Design review of an antibody Fv against human Frizzled-3

The starting design was an antibody Fv modelled against the FZ domain of human Frizzled-3, a Wnt receptor. All structures and binding effects described here were computed, not measured.

Target sequence: HSLFSCEPITLRMCQDLPYNTTFMPNLLNHYDQQTAALAMEPFHPMVNLDCSRDFRPFLCALYAPICMEYGRVTLPCRRLCQRAYSECSKLMEMFGVPWPEDMECSRFPDCDEP

Starting design: VH: QVQLQESGPGLVKPSETLSLTCTVSGFSMKNTLLHWVRQAPGKGLEWLGVINYAGQYKYNTPFTSRLTISVDTSKNQFSLKLSSVTAADTAVYYCARDRMFLFDHWGQGTLVTVSS VL: EIVLTQSPDFQSVTPKEKVTITCRASQSVGYMLHWYQQKPDQSPKLLIKHADVLESGIPSRFSGSGSGTDFTLTINSLEAEDAATYYCQQFSQPLYTFGQGTKLEIK

Backbone model:
Amino acid sequence: HSLFSCEPITLRMCQDLPYNTTFMPNLLNHYDQQTAALAMEPFHPMVNLDCSRDFRPFLCALYAPICMEYGRVTLPCRRLCQRAYSECSKLMEMFGVPWPEDMECSRFPDCDEP
Amino acid sequence: QVQLQESGPGLVKPSETLSLTCTVSGFSMKNTLLHWVRQAPGKGLEWLGVINYAGQYKYNTPFTSRLTISVDTSKNQFSLKLSSVTAADTAVYYCARDRMFLFDHWGQGTLVTVSS
Amino acid sequence: EIVLTQSPDFQSVTPKEKVTITCRASQSVGYMLHWYQQKPDQSPKLLIKHADVLESGIPSRFSGSGSGTDFTLTINSLEAEDAATYYCQQFSQPLYTFGQGTKLEIK
């Protein structure tokens, strides 16, 4: 696919979302969905055990961003990240999965209305 | 440490092709997008185009017919060719690294003058 | 395509004062609005990313705010070294756009 073209989501964790197309590179700079899928593998236990209702939406906002034709790019809000982190951090420690630096919640905007 | 360095001729004749190279170090090209941005003397910044390590690209609309960006990962380089130049193409040309759709590192810039 | 319009084009400023620069987008860019500083004869430098996130190593006197179409860069207590031209930049796939620039000079 060409750069920034909308393509169908093939990431297994992101198949059952309100949207079905994404673009690459994603917000974590993965070149294609195959590379993104490999990077997502460590998070399967947290998604499968459902430590947070916000975890899969947060991951998919980064790994498989919604593609809107000539549209703005949506970032996850800092609060979504913070809830996902706080609710899943214990399980992530149990599986030896570090929270990636690129997913640090301070990197995302405060989406409270200014 | 992340570095980008532009190189190429500083003087180009009208109607000829402007050709520049950016050499990068301190990061993997696989994890970024690479851009050319220019700035005419006394003017603002103008985005030209973007390329990834696999050679996929997008060009700003006014330049689609004249601009070619290419990449050579074995040399840690990407390049710019702008054909059929005029005096309006006189500018400082910057290469820049993009992560999350913004420019986090820039080269020092190189002035290219289009003159007879 | 999205046009970014900055205000003012030029401002003469006094050290230690609060300075506010605006950037208006012709249509919503969400939070994909970034600010750069370019000192005379230098390359641009990233200051603020994603509207309000301060880049590492940038002094805390700089802050950003806004979303959608209206964005603000604030320098809370201006220093002489802050004399520069400031640019906003957005990404709305697949295009990158800069504002026209705001030049700050010391009185």
């Amino acid at each position: 696919h060409s750069l920034f073209s909308c393509e169908p989501i093939t990431l297994r964790m992101c198949q059952d979302l309100p949207y079905n197309t994404t673009f690459m590179p994603n917000l974590l700079n993965h070149y294609d969905q195959q590379t993104a899928a490999l990077a997502m593998e460590p998070f399967h236990p947290m998604v499968n055990l459902d430590c947070s209702r916000d975890f899969r939406p947060f991951l998919c906002a980064l790994y498989a961003p919604i593609c809107m034709e000539y549209g703005r790019v949506t970032l996850p809000c800092r609060r979504l990240c913070q809830r996902a982190y706080s609710e899943c951090s214990k399980l992530m420690e149990m599986f030896g999965v570090p929270w990636p630096e690129d997913m640090e919640c301070s990197r995302f905007p405060d989406c409270d209305e200014p | 440490q992340v570095q980008l360095q532009e190189s190429g001729p500083g003087l180009v004749k009208p109607s000829e092709t402007l050709s520049l190279t950016c050499t990068v170090s301190g990061f993997s090209m696989k994890n970024t997008l690479l851009h050319w941005v220019r700035q005419a003397p006394g003017k603002g910044l103008e985005w030209l185009g973007v390329i990834n390590y696999a050679g996929q690209y997008k060009y700003n609309t006014p330049f689609t017919s004249r601009l070619t960006i290419s990449v050579d990962t074995s040399k840690n380089q990407f390049s710019l060719k702008l054909s059929s130049v005029t005096a309006a193409d006189t500018a400082v040309y910057y290469c820049a690294r993009d992560r999350m759709f913004l420019f986090d590192h820039w080269g020092q810039g190189t002035l290219v003058t289009v003159s007879s | 395509e999205i046009v970014l319009t900055q205000s003012p084009d030029f401002q003469s400023v006094t050290p230690k004062e609060k300075v506010t620069i605006t950037c208006r987008a012709s249509q919503s860019v969400g939070y994909m609005l970034h600010w750069y500083q370019q000192k005379p004869d230098q390359s641009p430098k990233l200051l603020i990313k994603h509207a309000d996130v301060l880049e590492s190593g940038i002094p805390s006197r700089f802050s950003g705010s806004g979303s959608g179409t209206d964005f603000t860069l604030t320098i809370n207590s201006l220093e002489a070294e802050d004399a520069a031209t400031y640019y906003c930049q957005q990404f709305s796939q697949p295009l990158y756009t800069f504002g026209q620039g705001t030049k700050l000079e010391i009185k």

Numbering runs sequentially along each chain. The Fv sat mostly on target loops. Heavy CDR2 covered target L3, while heavy L33 and F101 joined light CDR3 around target F4. Heavy CDR3 also lay along target F23 to N29, and its R99 formed a salt bridge with target D102. Light CDR1 and CDR2 met target V73, L75, R78 and the stretch from R107 to C111. Each round was built on and compared with the best design so far, called the reference.

1. Light M32W/S92T changed a methionine resting on target V73 and L75 and a serine grazing target G71 and R72. Put simply, the pair was predicted to make the binder stick far less tightly. The variant could not be placed reliably on the target. Tryptophan may have been too bulky, but neither swap was tested alone.

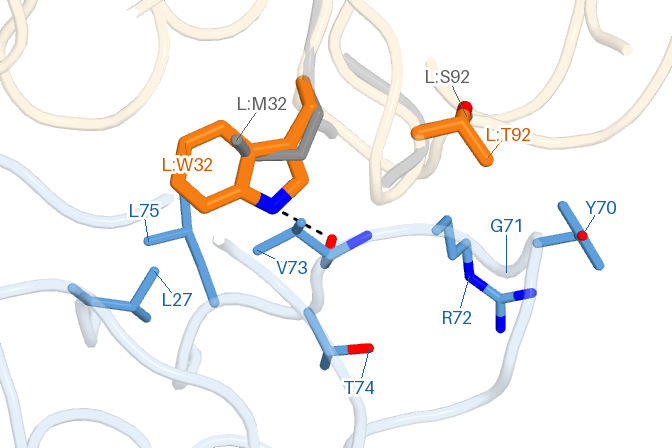
Light M32W/S92T near target G71, R72, V73 and L75, with old side chains gray, new ones orange and target residues blue. These views use one predicted model apiece and draw its polar contacts as dashes; the discussion ignores those that don't recur across predictions.

2. Heavy N52M/light F91L replaced an asparagine against target L3 and a ring against target F4 and V73. As far as predicted binding went, the pair was detrimental. The methionine reached target P25 and Y31, while the leucine only brushed V73. Reduced cover of target F4 was a plausible cause.

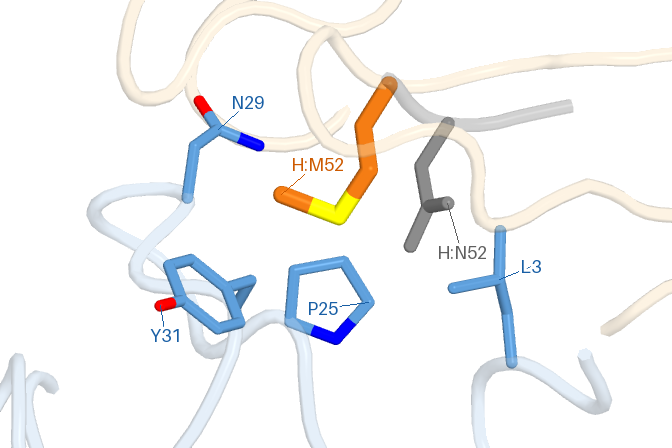
Heavy N52M with target L3, P25 and Y31.

3. Heavy Q56R altered a CDR2 glutamine that touched target L3 and hydrogen-bonded to the backbone of target H1. Modelled binding strength seemed far lower than for the reference. Arginine kept both contacts, but light Q93 lost its hydrogen bond to the target F4 backbone. The local contacts did not explain so large a drop.

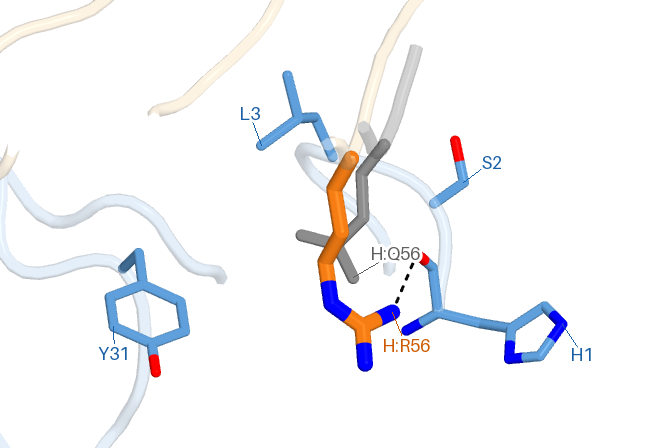
Heavy Q56R with target H1, S2 and L3.

4. Heavy Q56R/light P94N repeated that swap and replaced a CDR3 proline lying against target F4 and Y70. Binding was computed to be stronger, and this variant became the reference. Light N94 stayed on target F4, which gained heavy V50 and K58 as neighbours and lost heavy F101. Comparison with round 3 credited light P94N in this background, perhaps because removing proline let the loop resettle.

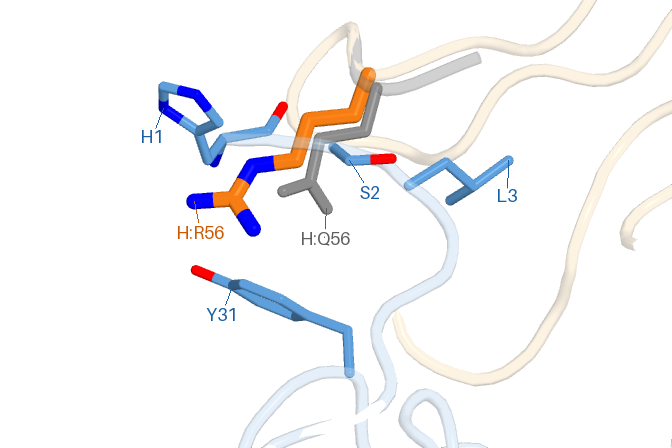
Heavy Q56R beside target H1, L3 and Y31.

5. Heavy F101M/light Y31K removed rings touching target F23, P25, L27 and V73, and target P109 and C111, respectively. The binder was predicted to stick just as before. Methionine kept only target F23, while lysine kept P109 and formed a salt bridge with target D112, possibly offsetting the lost packing.

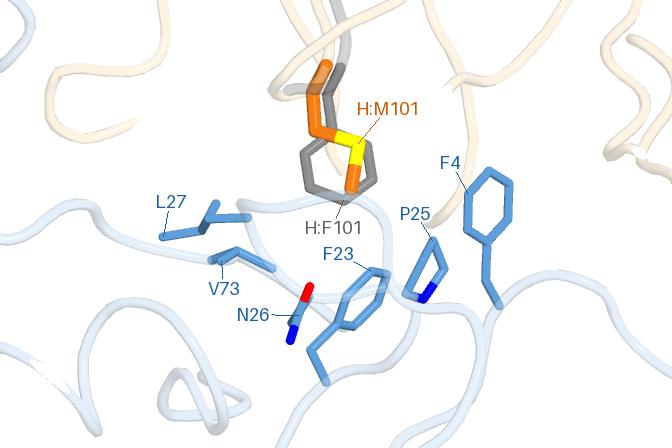
Heavy F101M with target F23, P25, L27 and V73.

6. Heavy Y53V/light Q27S shortened a tyrosine against target Y31 and a glutamine skimming target Y70. For predicted binding, the pair was neutral. Neither new side chain held a steady contact, which suggested that these edge positions contributed little.

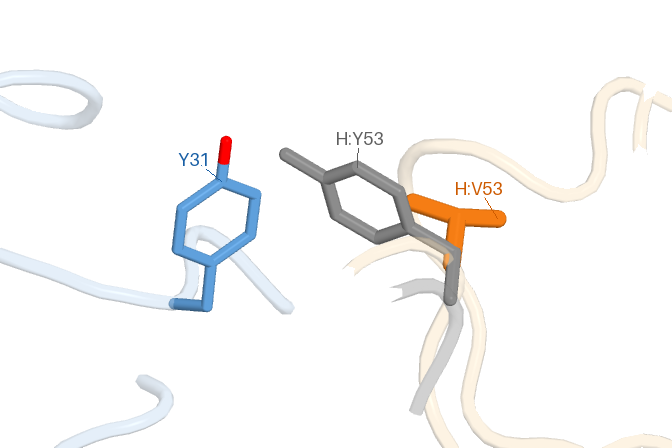
Heavy Y53V with target Y31.

7. Heavy R56K/light Q93N changed an arginine on target H1 and L3 and a glutamine touching target Y70 and bonded to it backbone to backbone. Computed binding seemed level with the reference. Lysine kept the arginine's neighbours and asparagine kept the backbone bond, so these conservative swaps probably preserved what mattered.

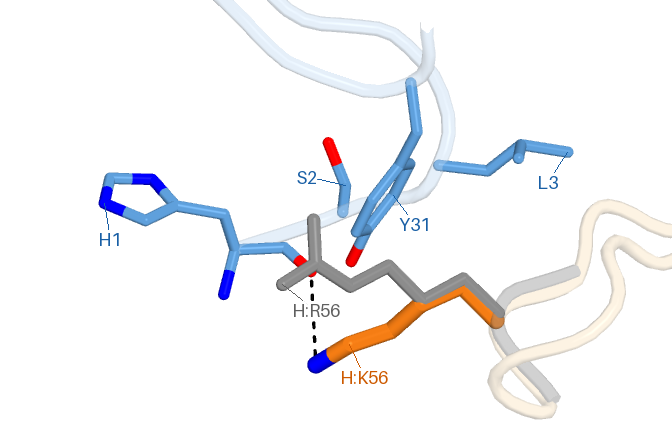
Heavy R56K with target H1 and L3.

8. Heavy R56H/light S28Y replaced the same arginine and a CDR1 serine just within reach of target R72. Predicted binding was on par with the reference. Histidine added target Y31 and tyrosine leaned on R72, but light Q93 let go of target Y70. Gains and losses may have cancelled.

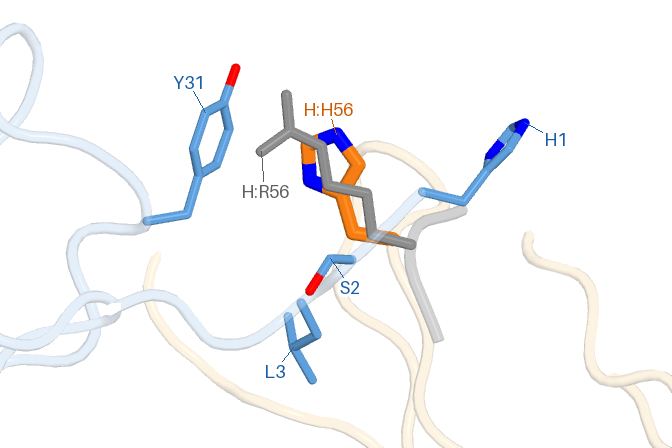
Heavy R56H with target H1, L3 and Y31.

9. Heavy F101R/light V53A changed the ring on target F23, P25, L27 and V73 and a CDR2 valine against target R107. The pair was predicted to make the binder stick more tightly and was carried forward. Arginine hydrogen-bonded to target N29 and the backbones of P25 and N26, while alanine still touched target R107. Either those bonds or reduced crowding beside R107 could have helped.

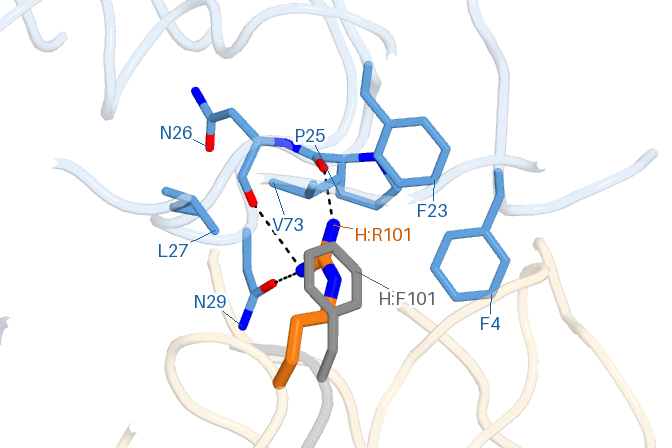
Heavy F101R with target P25, N26 and N29.

10. Heavy L33S/light N94V replaced a CDR1 leucine spanning target L3, P25 and N29 and the asparagine on target F4. For modelled binding, the pair was strongly detrimental. Valine still met F4, but serine offered only a hydrogen bond to N29, and heavy V50 and N52 lost target L3. A small polar residue probably could not replace the leucine's nonpolar packing, though the valine may have shared the blame.

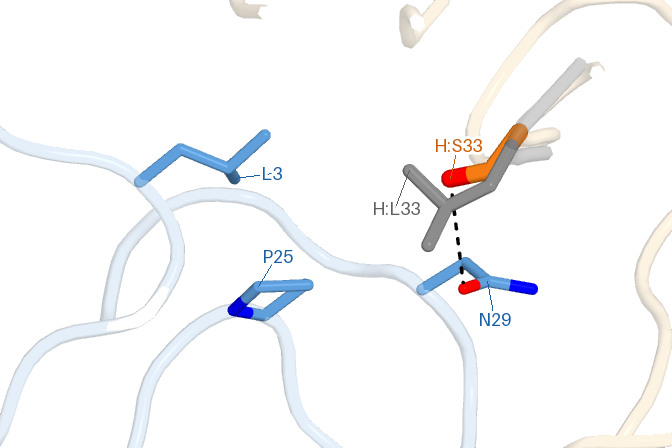
Heavy L33S with target L3, P25 and N29.

11. Light D52N neutralised a CDR2 aspartate that formed a salt bridge with target R78, touched P109 and D110, and hydrogen-bonded to the D110 backbone. Predicted binding strength came out higher, making this the new reference. Asparagine lost the salt bridge and kept the rest. Removing a negative charge beside target D110 likely outweighed that loss.

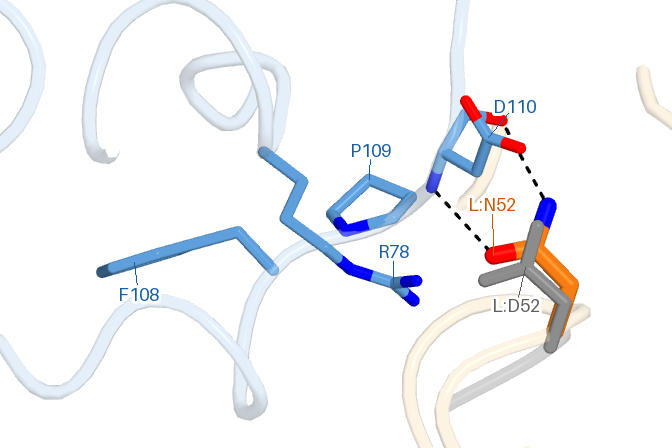
Light D52N with target R78, P109 and D110.

12. Heavy R101Y/light K49E changed the arginine bonded to target P25, N26 and N29 and a framework lysine near the like-charged target R107. Binding was computed to be on par with the reference. Tyrosine kept the backbone bonds and met target F23, L27 and V73, and glutamate paired with R107. Lost heavy-chain contacts with target N29 may have offset these gains.

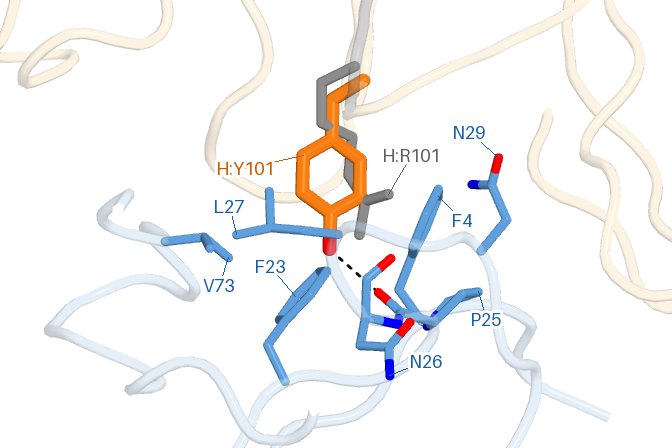
Heavy R101Y with target F23, P25, N26 and L27.

13. Heavy K58V/R101I replaced a CDR2 lysine on target F4 and the same arginine. In short, the binder was expected to stick less tightly. Valine touched target L3 and F4, but isoleucine only skimmed L27 and V73. It supplied neither hydrogen bonds nor a ring's broad contact, a possible cause that was not isolated.

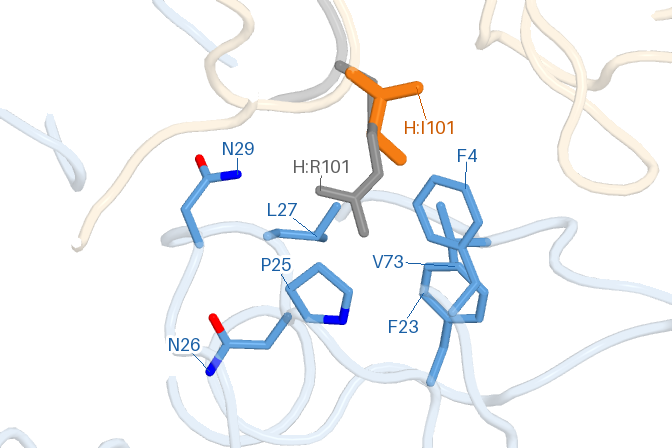
Heavy R101I with target L27 and V73.

14. Light S92Q/Y96W enlarged a serine in faint contact with target Y70 and R72 and a tyrosine grazing target F4. As far as predicted binding went, this was neutral. Glutamine hydrogen-bonded to the target V73 backbone and tryptophan settled against F4. Heavy V50 lost target F4, so contact may simply have been redistributed.

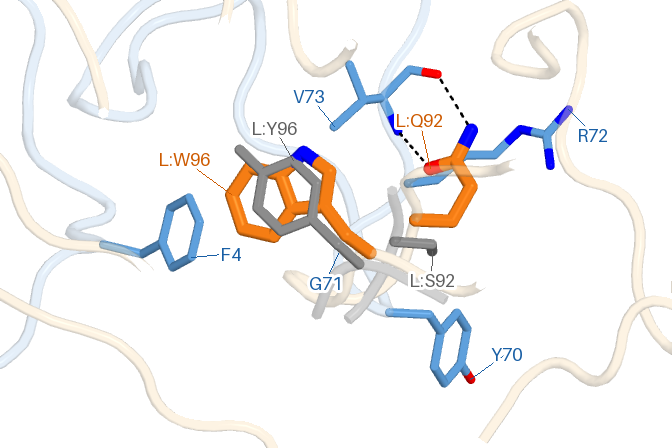
Light S92Q/Y96W with target F4, Y70 and V73.

15. Light Y31I/Q93Y changed the tyrosine over target P109 and C111 and the glutamine backbone-bonded to target Y70. Computed binding seemed far weaker than for the reference. Isoleucine kept only P109, while the new tyrosine kept the bond and lay against Y70. Round 5 had tolerated losing target C111, so suspicion fell on bulk at light 93 or branching near the backbone at light 31.

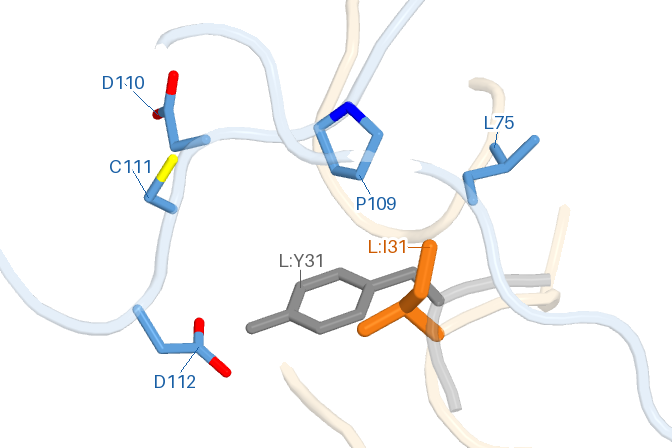
Light Y31I with target P109 and C111.

16. Heavy D98Y/light Q93L replaced a CDR3 aspartate whose backbone bonded to target N29, and again the glutamine at target Y70. This variant's predicted binding was much weaker than the reference's. Leucine kept the Y70 bond, but tyrosine scarcely reached N29, and heavy L33 lost target L3 and N29. Either displaced heavy loops or a hydrophobic residue at light 93 could have been responsible.

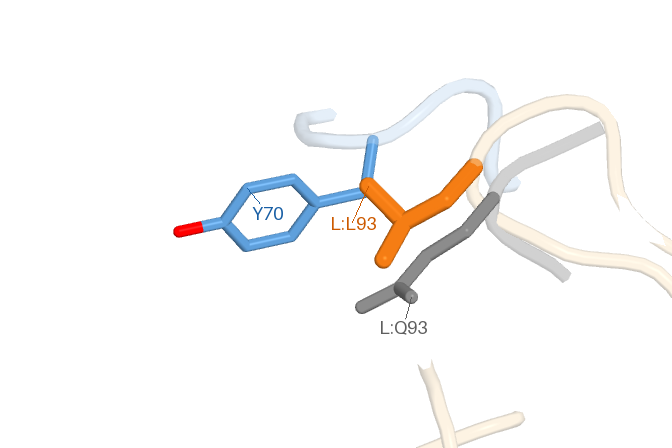
Light Q93L with target Y70.

17. Heavy R101F restored the original ring in place of the arginine bonded to target P25, N26 and N29. The binder was predicted to stick just as before. Phenylalanine rested on target F23, L27 and V73, apparently an even trade of hydrogen bonds for packing. This suggested that light V53A mattered in round 9, although the background had since changed.

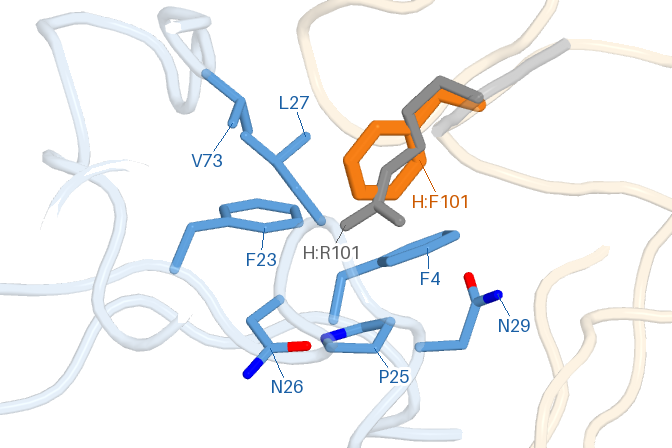
Heavy R101F with target F23, L27 and V73.

18. Heavy K58Q/light Y31L changed the lysine on target F4 and the tyrosine on target P109 and C111. The modelled effect on binding was neutral. Glutamine held F4 and leucine held P109, so neither the charge nor the ring appeared essential.

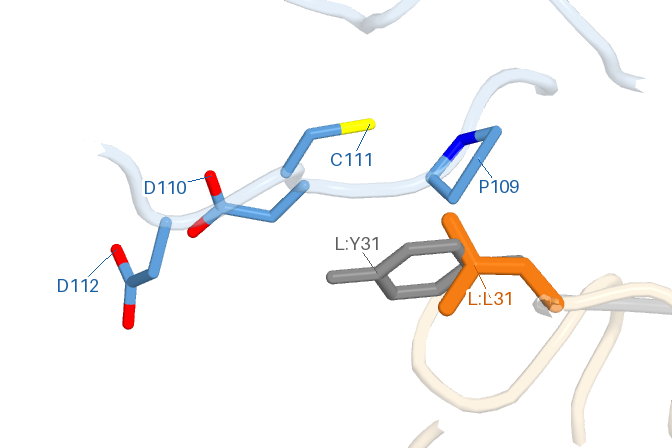
Light Y31L with target P109 and C111.

19. Light S28Y/F91L replaced a serine now hydrogen-bonded to target R72 and the ring against target F4 and F23. Predicted binding strength was lower than for the reference. Tyrosine lay against R72, but leucine made no lasting contact. Light S28Y had been tolerated in round 8, whereas both pairs containing light F91L lost ground, making the missing ring the likelier cause.

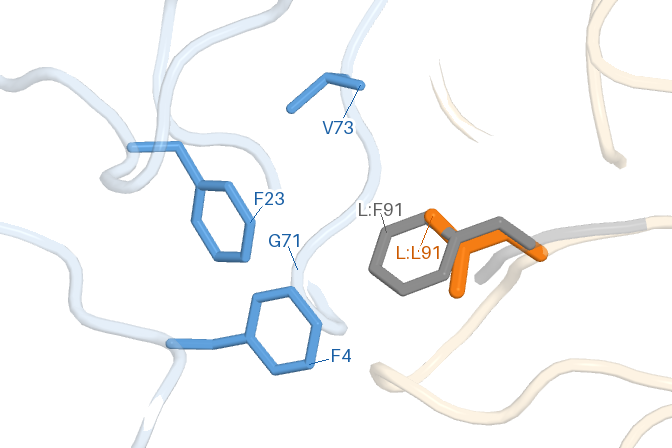
Light F91L with target F4, F23 and V73.

The best design was the reference set in round 11, carrying heavy Q56R/F101R and light D52N/V53A/P94N. It was predicted to bind far better than the start, with a confidently modelled interface.

Final design: VH: QVQLQESGPGLVKPSETLSLTCTVSGFSMKNTLLHWVRQAPGKGLEWLGVINYAGRYKYNTPFTSRLTISVDTSKNQFSLKLSSVTAADTAVYYCARDRMRLFDHWGQGTLVTVSS VL: EIVLTQSPDFQSVTPKEKVTITCRASQSVGYMLHWYQQKPDQSPKLLIKHANALESGIPSRFSGSGSGTDFTLTINSLEAEDAATYYCQQFSQNLYTFGQGTKLEIK

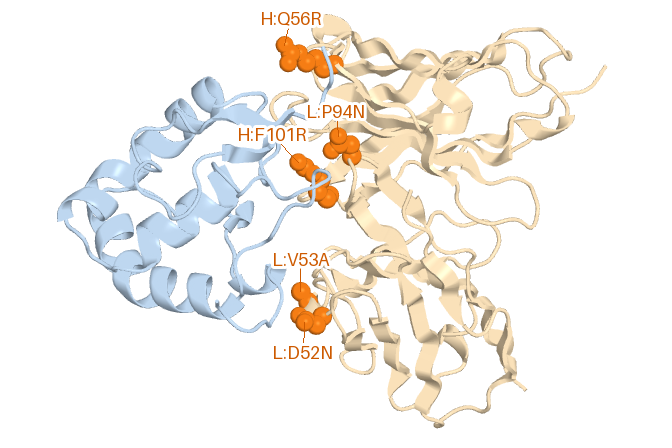
The final complex, with the target pale blue, the binder pale orange and side chains that differ from the start as orange spheres.

Overall, the predictions favored nonpolar cover for target L3, F4, F23 and P25, with leucine at heavy 33 and an aromatic ring at light 91. They preferred asparagine to proline at light 94, at least alongside heavy R56. Near target D110 they preferred neutral asparagine to aspartate at light 52, even at the cost of a salt bridge, and probably a small residue at light 53. Heavy 101 could either hydrogen-bond to the target loop from P25 to N29 or cover the adjoining nonpolar patch with a ring. Light 31 and heavy 58 tolerated some variety while staying on target P109 and F4, respectively.

The predictions disfavored heavy Q56R on its own. On the weaker evidence of paired swaps, they also argued against shrinking heavy L33 or light F91, large rings at light 32 or heavy 98, isoleucine at heavy 101, and bulky hydrophobic residues at light 93, where glutamine or asparagine sat comfortably beside target Y70.